The binder covers a patch of helices and loops, mixing aromatic, polar and charged side chains, on an NAD(P)-binding domain-containing protein from the PVC group. The binder is a helical miniprotein of 83 residues. Every structure and binding effect here is computed, and none is measured.

Target: MPPTKESVVLKIRDAFRGVPLGNGVGLQQGQAKDGGRKGLEERLRDEKLDWTLLRVADLNECSSSLSFFDAEGMRFHLPAFLIAELQGGLDRTSFIFHLTDLSDHSKSQLSMLSAAQKEAVREFLLFRRGDPEHEYDWPEIERALATYWRSEEEDARG

Starting binder: MTKRELGERFLELYRQMKSPEGLRRALREMLRLAEELGSEDEDVIYAKHAAHDLLFQFRKRGFDGVSPEAIERLRRQIDRLRE

This is the structural model for those sequences.
């Protein structure tokens, strides 16, 4: 039975509860990196403790940051982007693409996710796989679910 | 194909983005070329991301809804490929 949007939102909030930015690349910092800068001053102003405070407007204005987050940065921002995507708020990037274009770069960005966090992302992808409005994403979602976003049971079998 | 050669092809395609069909065709070809090359070079990856975001905005908001910032981002990434 496919997950509901509401169950996916709750699973994301639970799996990422309390995750801090740590030493990761911040949201405005990542956007500065798109312009060739280190973004150290931008990072001073970035949210670092509570990803639930990230505003959708800022996610859209800083959507290029998705290319430049390190693993800690991606772990911190991922839940905000997932929820914003589920709510139809992202208008600058298809966040699904960043989960399904699985270069070594993308895999390194995702490398700090816990099993519970990976399962939340898997549930998100299963939800969108059942969503006709995202039919054009289905082939890439299927490939990603079969390879990188396998369930723990599938990973244990090898 | 080298990174510089990819950049030259992207620039050629970028110059064709003067109509809705031209933009759509050019961005789809950019993404196909980047995927065919399969490079893990960060400049290629970033250029692919810029082209994909521009195509997403086109699909969601139409030709007139694509932001100048997304166009500038793509051009910046093309220039980096060509260095």
């Amino acid at each position: 039975m496919p997950p509901t949007k509401e169950s996916v939102v709750l699973k994301i909030r639970d799996a990422f509860r309390g995750v801090p930015l740590g030493n990761g690349v911040g949201l405005q910092q990542g956007q500065a990196k798109d312009g060739g800068r280190k973004g150290l001053e931008e990072r001073l102003r970035d949210e670092k403790l509570d990803w639930t405070l990230l505003r959708v407007a800022d996610l859209n204005e800083c959507s290029s940051s998705l290319s430049f987050f390190d693993a800690e940065g991606m772990r911190f921002h991922l839940p905000a982007f997932l929820i914003a995507e589920l709510q139809g708020g992202l208008d600058r990037t298809s966040f699904i693409f960043h989960l399904t274009d699985l270069s070594d770069h993308s895999k390194s960005q995702l490398s700090m996710l816990s099993a519970a966090q990976k399962e939340a992302v898997r549930e998100f992808l299963l939800f969108r796989r059942g969503d006709p409005e995202h039919e054009y994403d289905w082939p890439e979602i299927e490939r990603a679910l079969a390879t990188y976003w396998r369930s723990e049971e599938e990973d244990a079998r090898g | 194909m080298t990174k510089r050669e990819l950049g030259e092809r992207f620039l050629e395609l970028y110059r064709q983005m003067k109509s809705p069909e031209g933009l759509r065709r050019a961005l789809r070809e950019m993404l196909r070329l980047a995927e065919e090359l399969g490079s893990e070079d960060e400049d290629v990856i970033y250029a692919k991301h810029a082209a994909h975001d521009l195509l997403f905005q086109f699909r969601k908001r139409g030709f007139d809804g694509v932001s100048p910032e997304a166009i500038e981002r793509l051009r910046r990434q093309i220039d980096r490929l060509r260095e």

Each mutant is built on and compared with the incumbent, the best design so far. Substitutions are always in the binder, and the residues they touch belong to the target.

## Mutant 1

His49, in the binder's third helix, hydrogen-bonds to Ser67 and rests against Phe97 and His98. Does H49L improve affinity?

Prediction: No, affinity is poorer. Leucine still meets both rings but loses Ser67, as does the binder's Tyr46. The site probably needs a polar group.

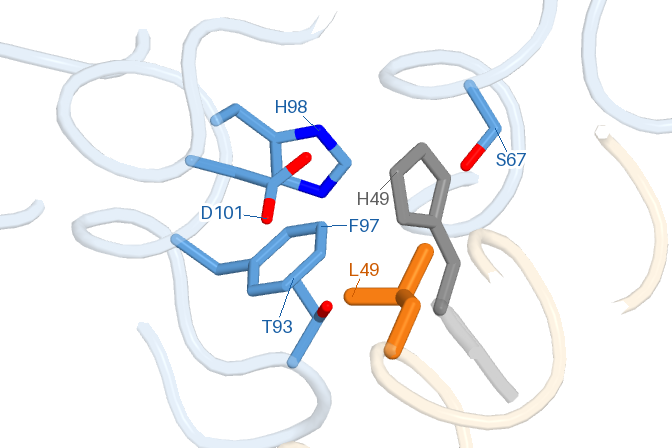
H49L near Ser67, Phe97 and His98, with the old side chain gray, the new one orange and target residues blue. Here and below, any dashes link polar atoms that lie close in one sampled model; the text counts only contacts that most of the models share.

## Mutant 2

His52, in the same helix, touches only Phe97. Is H52R a gain-of-binding variant?

Prediction: Yes, it gains binding and becomes the incumbent. Arginine keeps Phe97, hydrogen-bonds to Ser94 and forms salt bridges with Asp137 and Glu140. Its length and positive charge apparently suit this acidic spot.

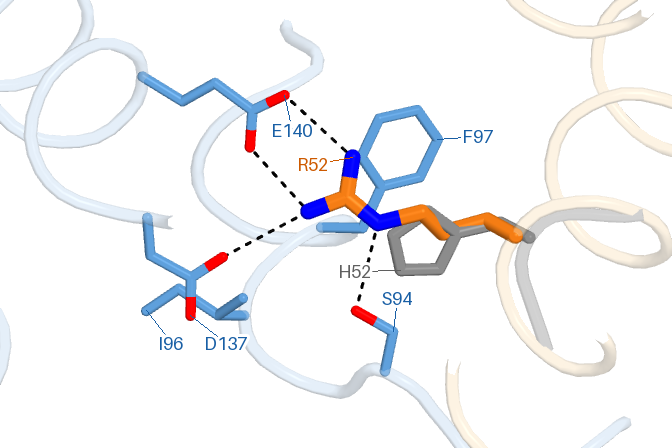
H52R with the target's Ser94, Phe97, Asp137 and Glu140.

## Mutant 3

The binder's Glu42 grazes His105, Arg52 holds its new salt bridges, and Arg73 in the fourth helix engages Asp34, Ser64 and Ser67. Do E42I, R52L and R73Y leave binding intact?

Prediction: They change it greatly, for the worse. No reliable bound arrangement emerges. Removing both arginines from acidic partners is a plausible cause, but no substitution is isolated.

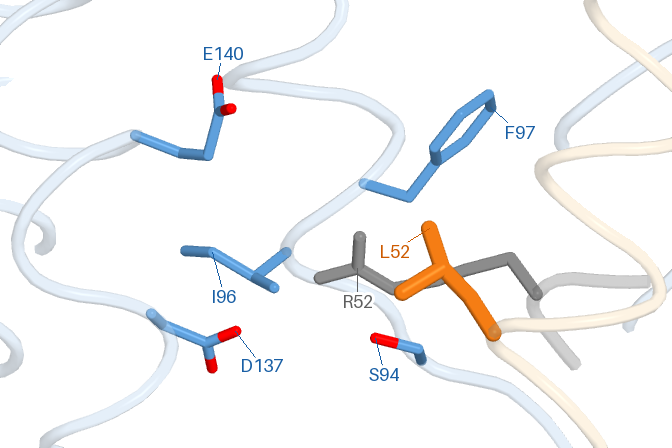
R52L with the target's Ser94, Phe97, Asp137 and Glu140.

## Mutant 4

Phe56, in the third helix, lies along the target loop from Asp91 to Ser94. Does F56T weaken binding?

Prediction: Yes, it does. Threonine reaches only Thr93 and Ser94, and the binder's Lys60 loses Asp91. Covering this loop seems to take a broad side chain.

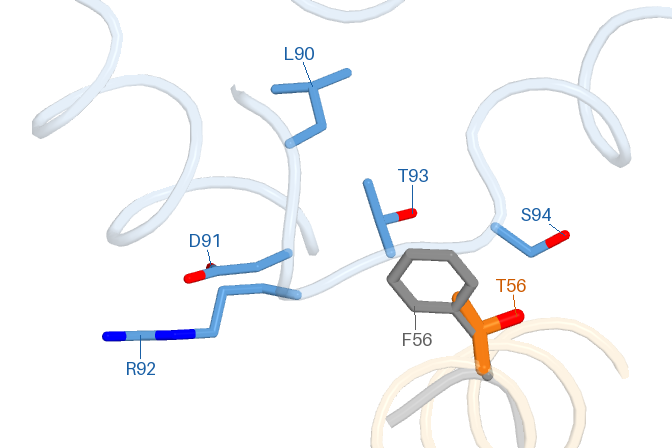
F56T beside the target's Leu90 to Ser94.

## Mutant 5

The binder's His49 links Ser67 with Phe97 and His98, Phe56 covers the loop, and Gln57 hydrogen-bonds to Arg92's backbone. Do H49Q, F56T and Q57A improve affinity?

Prediction: No, affinity is far poorer, and the binder finds no dependable placement. F56T is unfavorable alone, and the other substitutions probably add to the damage.

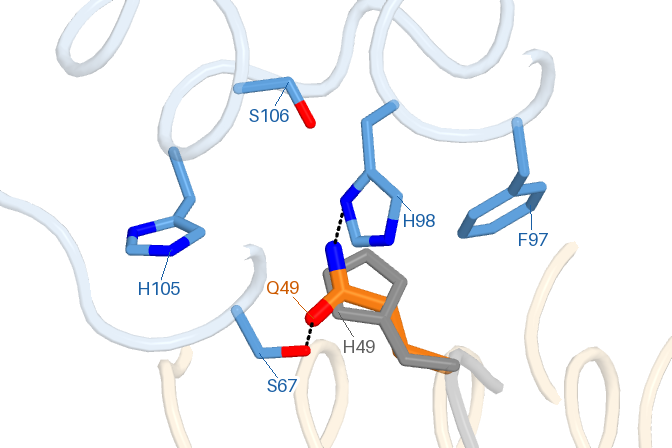
H49Q with the target's Ser67, Phe97 and His98.

## Mutant 6

Arg59, in the third helix, leans on Tyr136. Does R59F gain binding?

Prediction: No, binding is neutral, and the incumbent stays. Phenylalanine finds no lasting partner, which suggests that the Tyr136 contact contributes little.

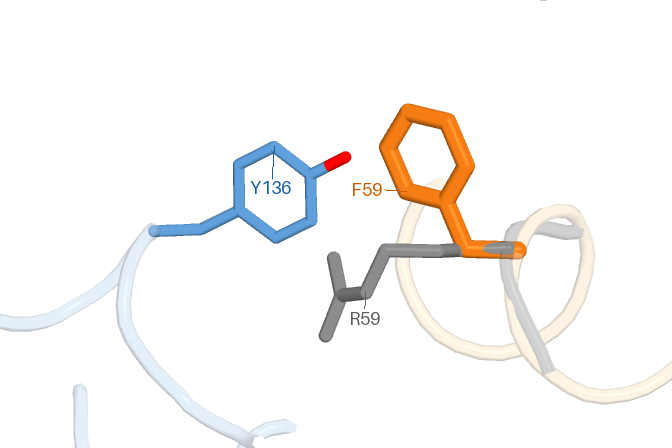
R59F beside the target's Tyr136.

## Mutant 7

The binder's Ile45 sits against Ser103 and His105, Arg59 meets Tyr136, and Arg80 hydrogen-bonds to Asp34's backbone. Do I45M, R59Y and R80K change binding?

Prediction: Yes, for the worse. Methionine keeps only His105, which the binder's Tyr46 loses, while the new tyrosine and lysine make no stable contact. Looser packing around His105 may matter, though the effects cannot be separated.

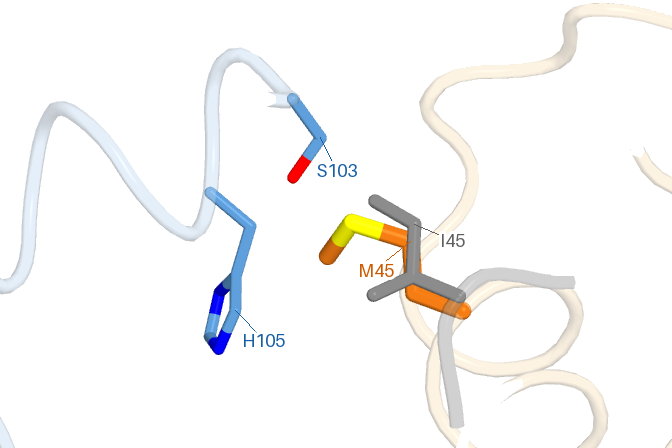
I45M with the target's Ser103 and His105.

## Mutant 8

Glu40, in a binder loop, touches Ser103 and hydrogen-bonds to Asp104's backbone. Tyr46 nestles against Ser67, Phe68 and His105, and Phe56 covers Asp91 to Ser94. Do E40D, Y46F and F56Y weaken binding?

Prediction: No, binding looks unaffected, and the incumbent stays. Aspartate keeps the backbone bond and both rings keep their partners, probably explaining the tolerance. Tyr56 adds a hydrogen bond to Leu90's backbone, while bonds to Asp34 disappear elsewhere.

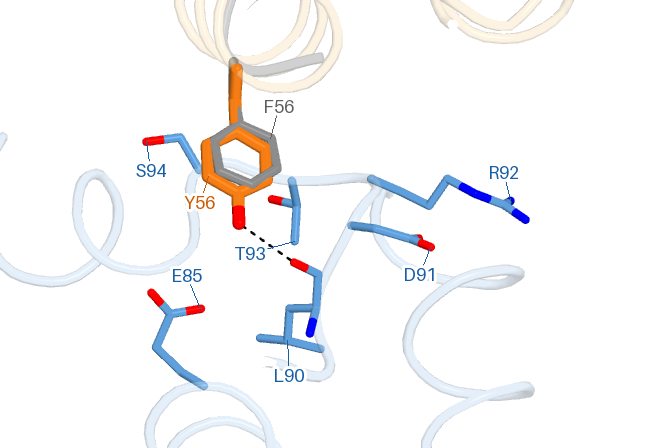
F56Y beside the target's Leu90 to Ser94.

## Mutant 9

Glu35, in the second helix, sits near the like-charged Asp101. The binder's Tyr46 touches Ser67, Phe68 and His105, and Gln77 hydrogen-bonds to Asp34. Do E35K, Y46F and Q77H improve affinity?

Prediction: Yes, affinity is better, and all three carry forward in the new incumbent. Phe46 and His77 preserve the old contacts, while Lys35 has no regular partner. Relief of repulsion from Asp101 could explain the gain, but E35K is not tested alone.

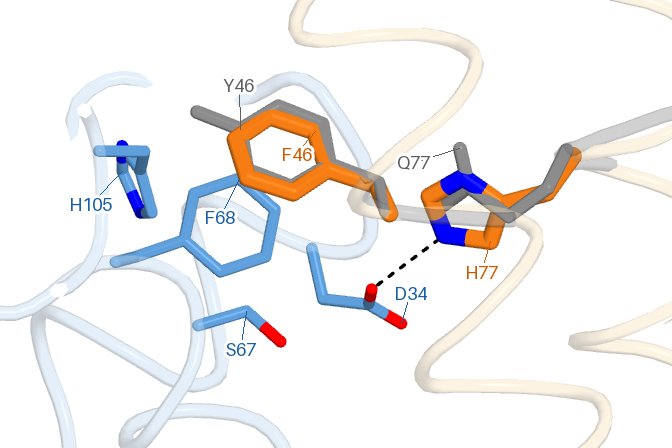
Y46F and Q77H with the target's Asp34, Ser67, Phe68 and His105.

## Mutant 10

Asp53, in the third helix, hydrogen-bonds to Thr93 and Ser94's backbone. Is D53E a gain-of-binding variant?

Prediction: No, it loses a great deal of binding. Glutamate still touches Thr93, but the hydrogen bonds vanish, as does the salt bridge from the binder's Arg61 to Asp91. One extra carbon apparently puts the same charge out of position.

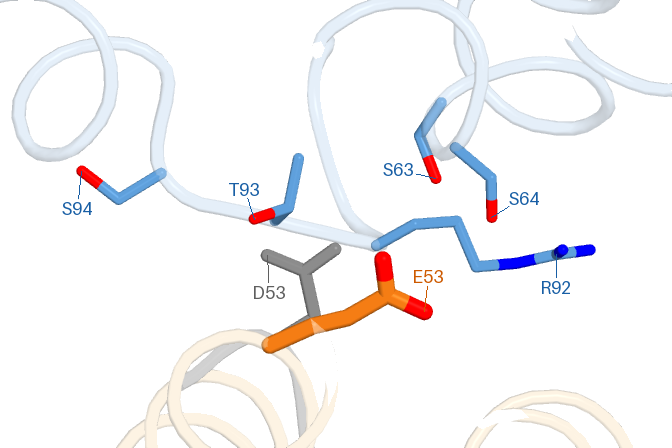
D53E with the target's Arg92, Thr93 and Ser94.

## Mutant 11

The binder's Lys35 lacks a partner, Arg61 grips Asp91 by a salt bridge and a backbone hydrogen bond, and Arg80 bonds to Asp34's backbone. Do K35R, R61Q and R80A leave binding intact?

Prediction: Yes, about intact, and the incumbent stays. Gln61 keeps only the backbone bond, and Ala80 loses contact. Arg35 pairs with Glu140, though near the like-charged Arg143, and the binder's Glu42 gains a hydrogen bond to His105. Gains and losses may cancel.

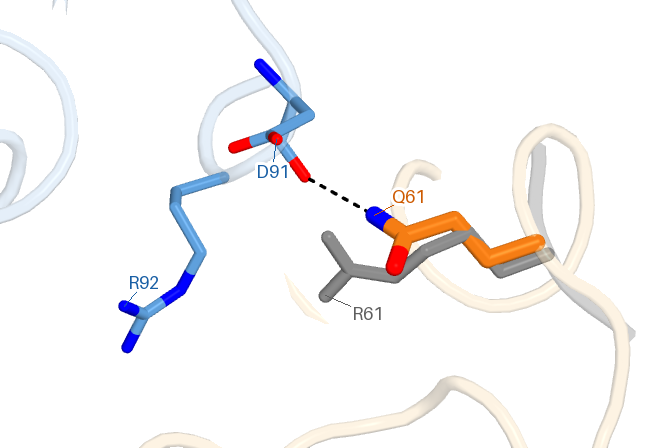
R61Q with the target's Asp91 and Arg92.

## Mutant 12

The binder's His49 still bonds to Ser67 beside Phe97 and His98. Does H49Y weaken binding?

Prediction: Yes, it does. Tyrosine keeps these neighbors but hydrogen-bonds to Asp101 and Ser106 instead of Ser67. The new bonds apparently cannot replace the original one.

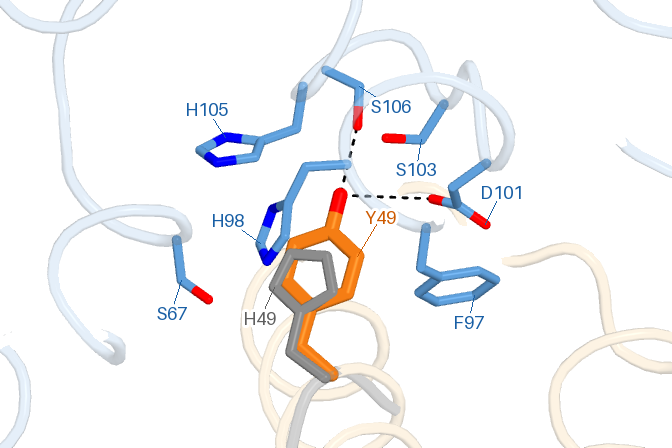
H49Y with the target's Ser67, Phe97, His98, Asp101 and Ser106.

## Mutant 13

The binder's Glu40 meets Ser103 and Asp104's backbone, Glu42 brushes His105, and Arg61 pairs with Asp91. Do E40Y, E42D and R61E improve affinity?

Prediction: No, affinity is poorer. Tyr40 loses the backbone bond, Asp42 remains marginal, and Glu61 disengages. The lost bond and an acid placed near Asp91 are both plausible causes.

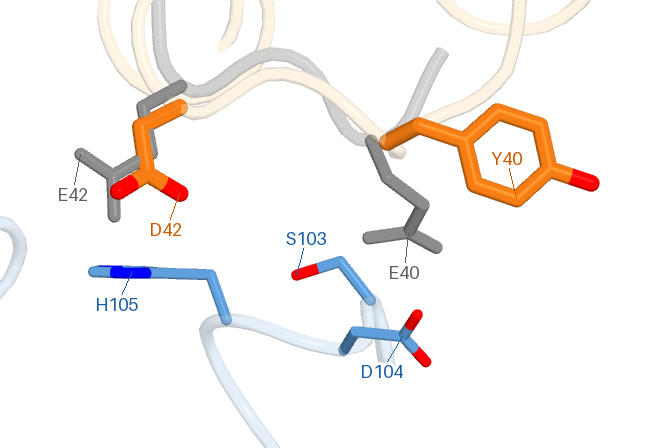
E40Y and E42D with the target's Ser103, Asp104 and His105.

## Mutant 14

The binder's Ile45 and Phe46 both touch His105, with Phe46 also against Ser67 and Phe68. Arg52 meets Ser94, Phe97 and Asp137. Do I45Q, F46L and R52E gain binding?

Prediction: No, the loss is large. Gln45 hydrogen-bonds to Ser103 and Leu46 keeps Phe68, but both leave His105. Glu52 retains Ser94 and Phe97 without the salt bridge. Lost packing and charge reversal probably both contribute.

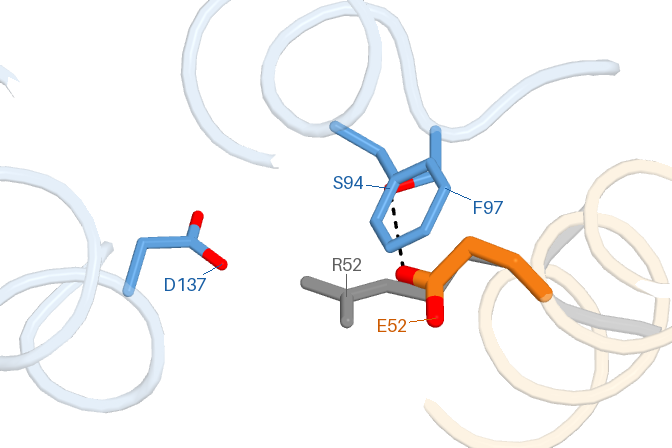
R52E with the target's Ser94, Phe97 and Asp137.

## Mutant 15

The binder's Arg52 lies against Phe97, bonds to Ser94 and pairs with Asp137. Does R52H change binding?

Prediction: Yes, for the worse. Histidine reaches only Phe97, and the binder's Asp53 loses its bond to Ser94's backbone. This reversal supports the inference that arginine's reach and charge matter.

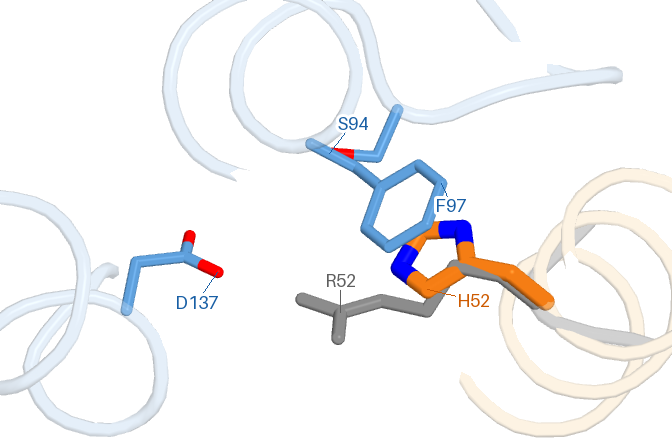
R52H with the target's Ser94, Phe97 and Asp137.

## Mutant 16

The binder's His49 bonds to Ser67 while touching Phe97 and His98. Does H49S weaken binding?

Prediction: Yes, it does. Serine keeps the hydrogen bond and Phe97 but loses His98. Taken with leucine and tyrosine, this suggests that histidine fits because it supplies both the Ser67 bond and enough bulk.

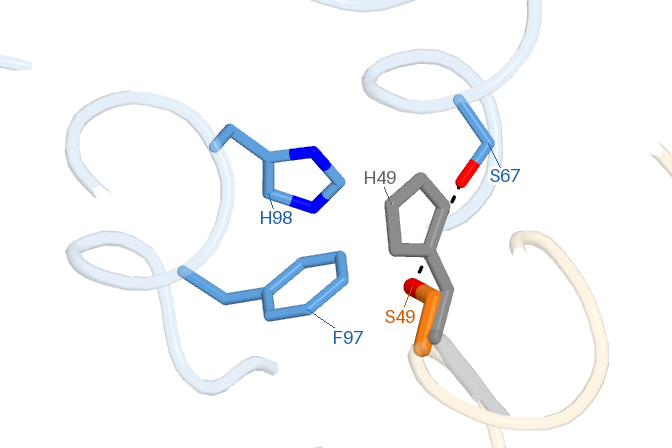
H49S with the target's Ser67, Phe97 and His98.

## What the target wants

The best design is mutant 9, carrying E35K, Y46F, H52R and Q77H. It is predicted to bind far better than the starting binder.

Final binder: MTKRELGERFLELYRQMKSPEGLRRALREMLRLAKELGSEDEDVIFAKHAARDLLFQFRKRGFDGVSPEAIERLRRHIDRLRE

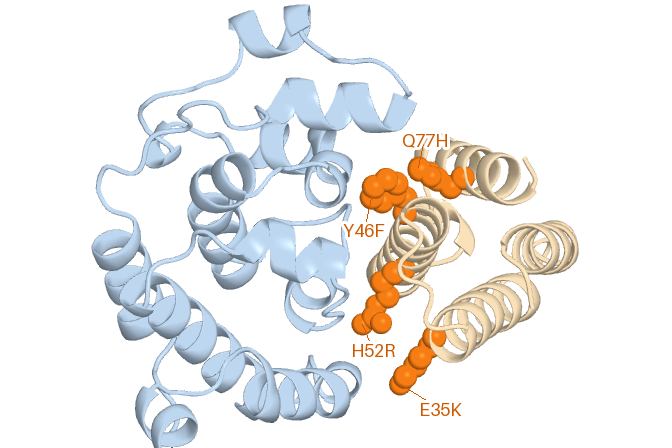
The final complex, with the target pale blue, the binder pale orange and side chains that differ from the start as orange spheres.

The predictions favor an interface carried by the binder's third helix. They call for histidine at 49 beside Ser67 and His98, arginine at 52 reaching Asp137, the short aspartate at 53 against Thr93 and Ser94, and an aromatic ring at 56 along the target loop.

Less certainly, since these substitutions come in groups, they favor isoleucine at 45 and an aromatic at 46 against His105, an acid at 40 bonding to Asp104's backbone, a hydrogen-bond donor at 61 for Asp91, and Arg73 facing Asp34. Positions 59 and 80 look more forgiving.

The predictions argue against lengthening Asp53, shrinking Phe56 or replacing His49, and they suggest keeping acids away from binder positions 35, 52 and 61, which lie near the target's own negative charges.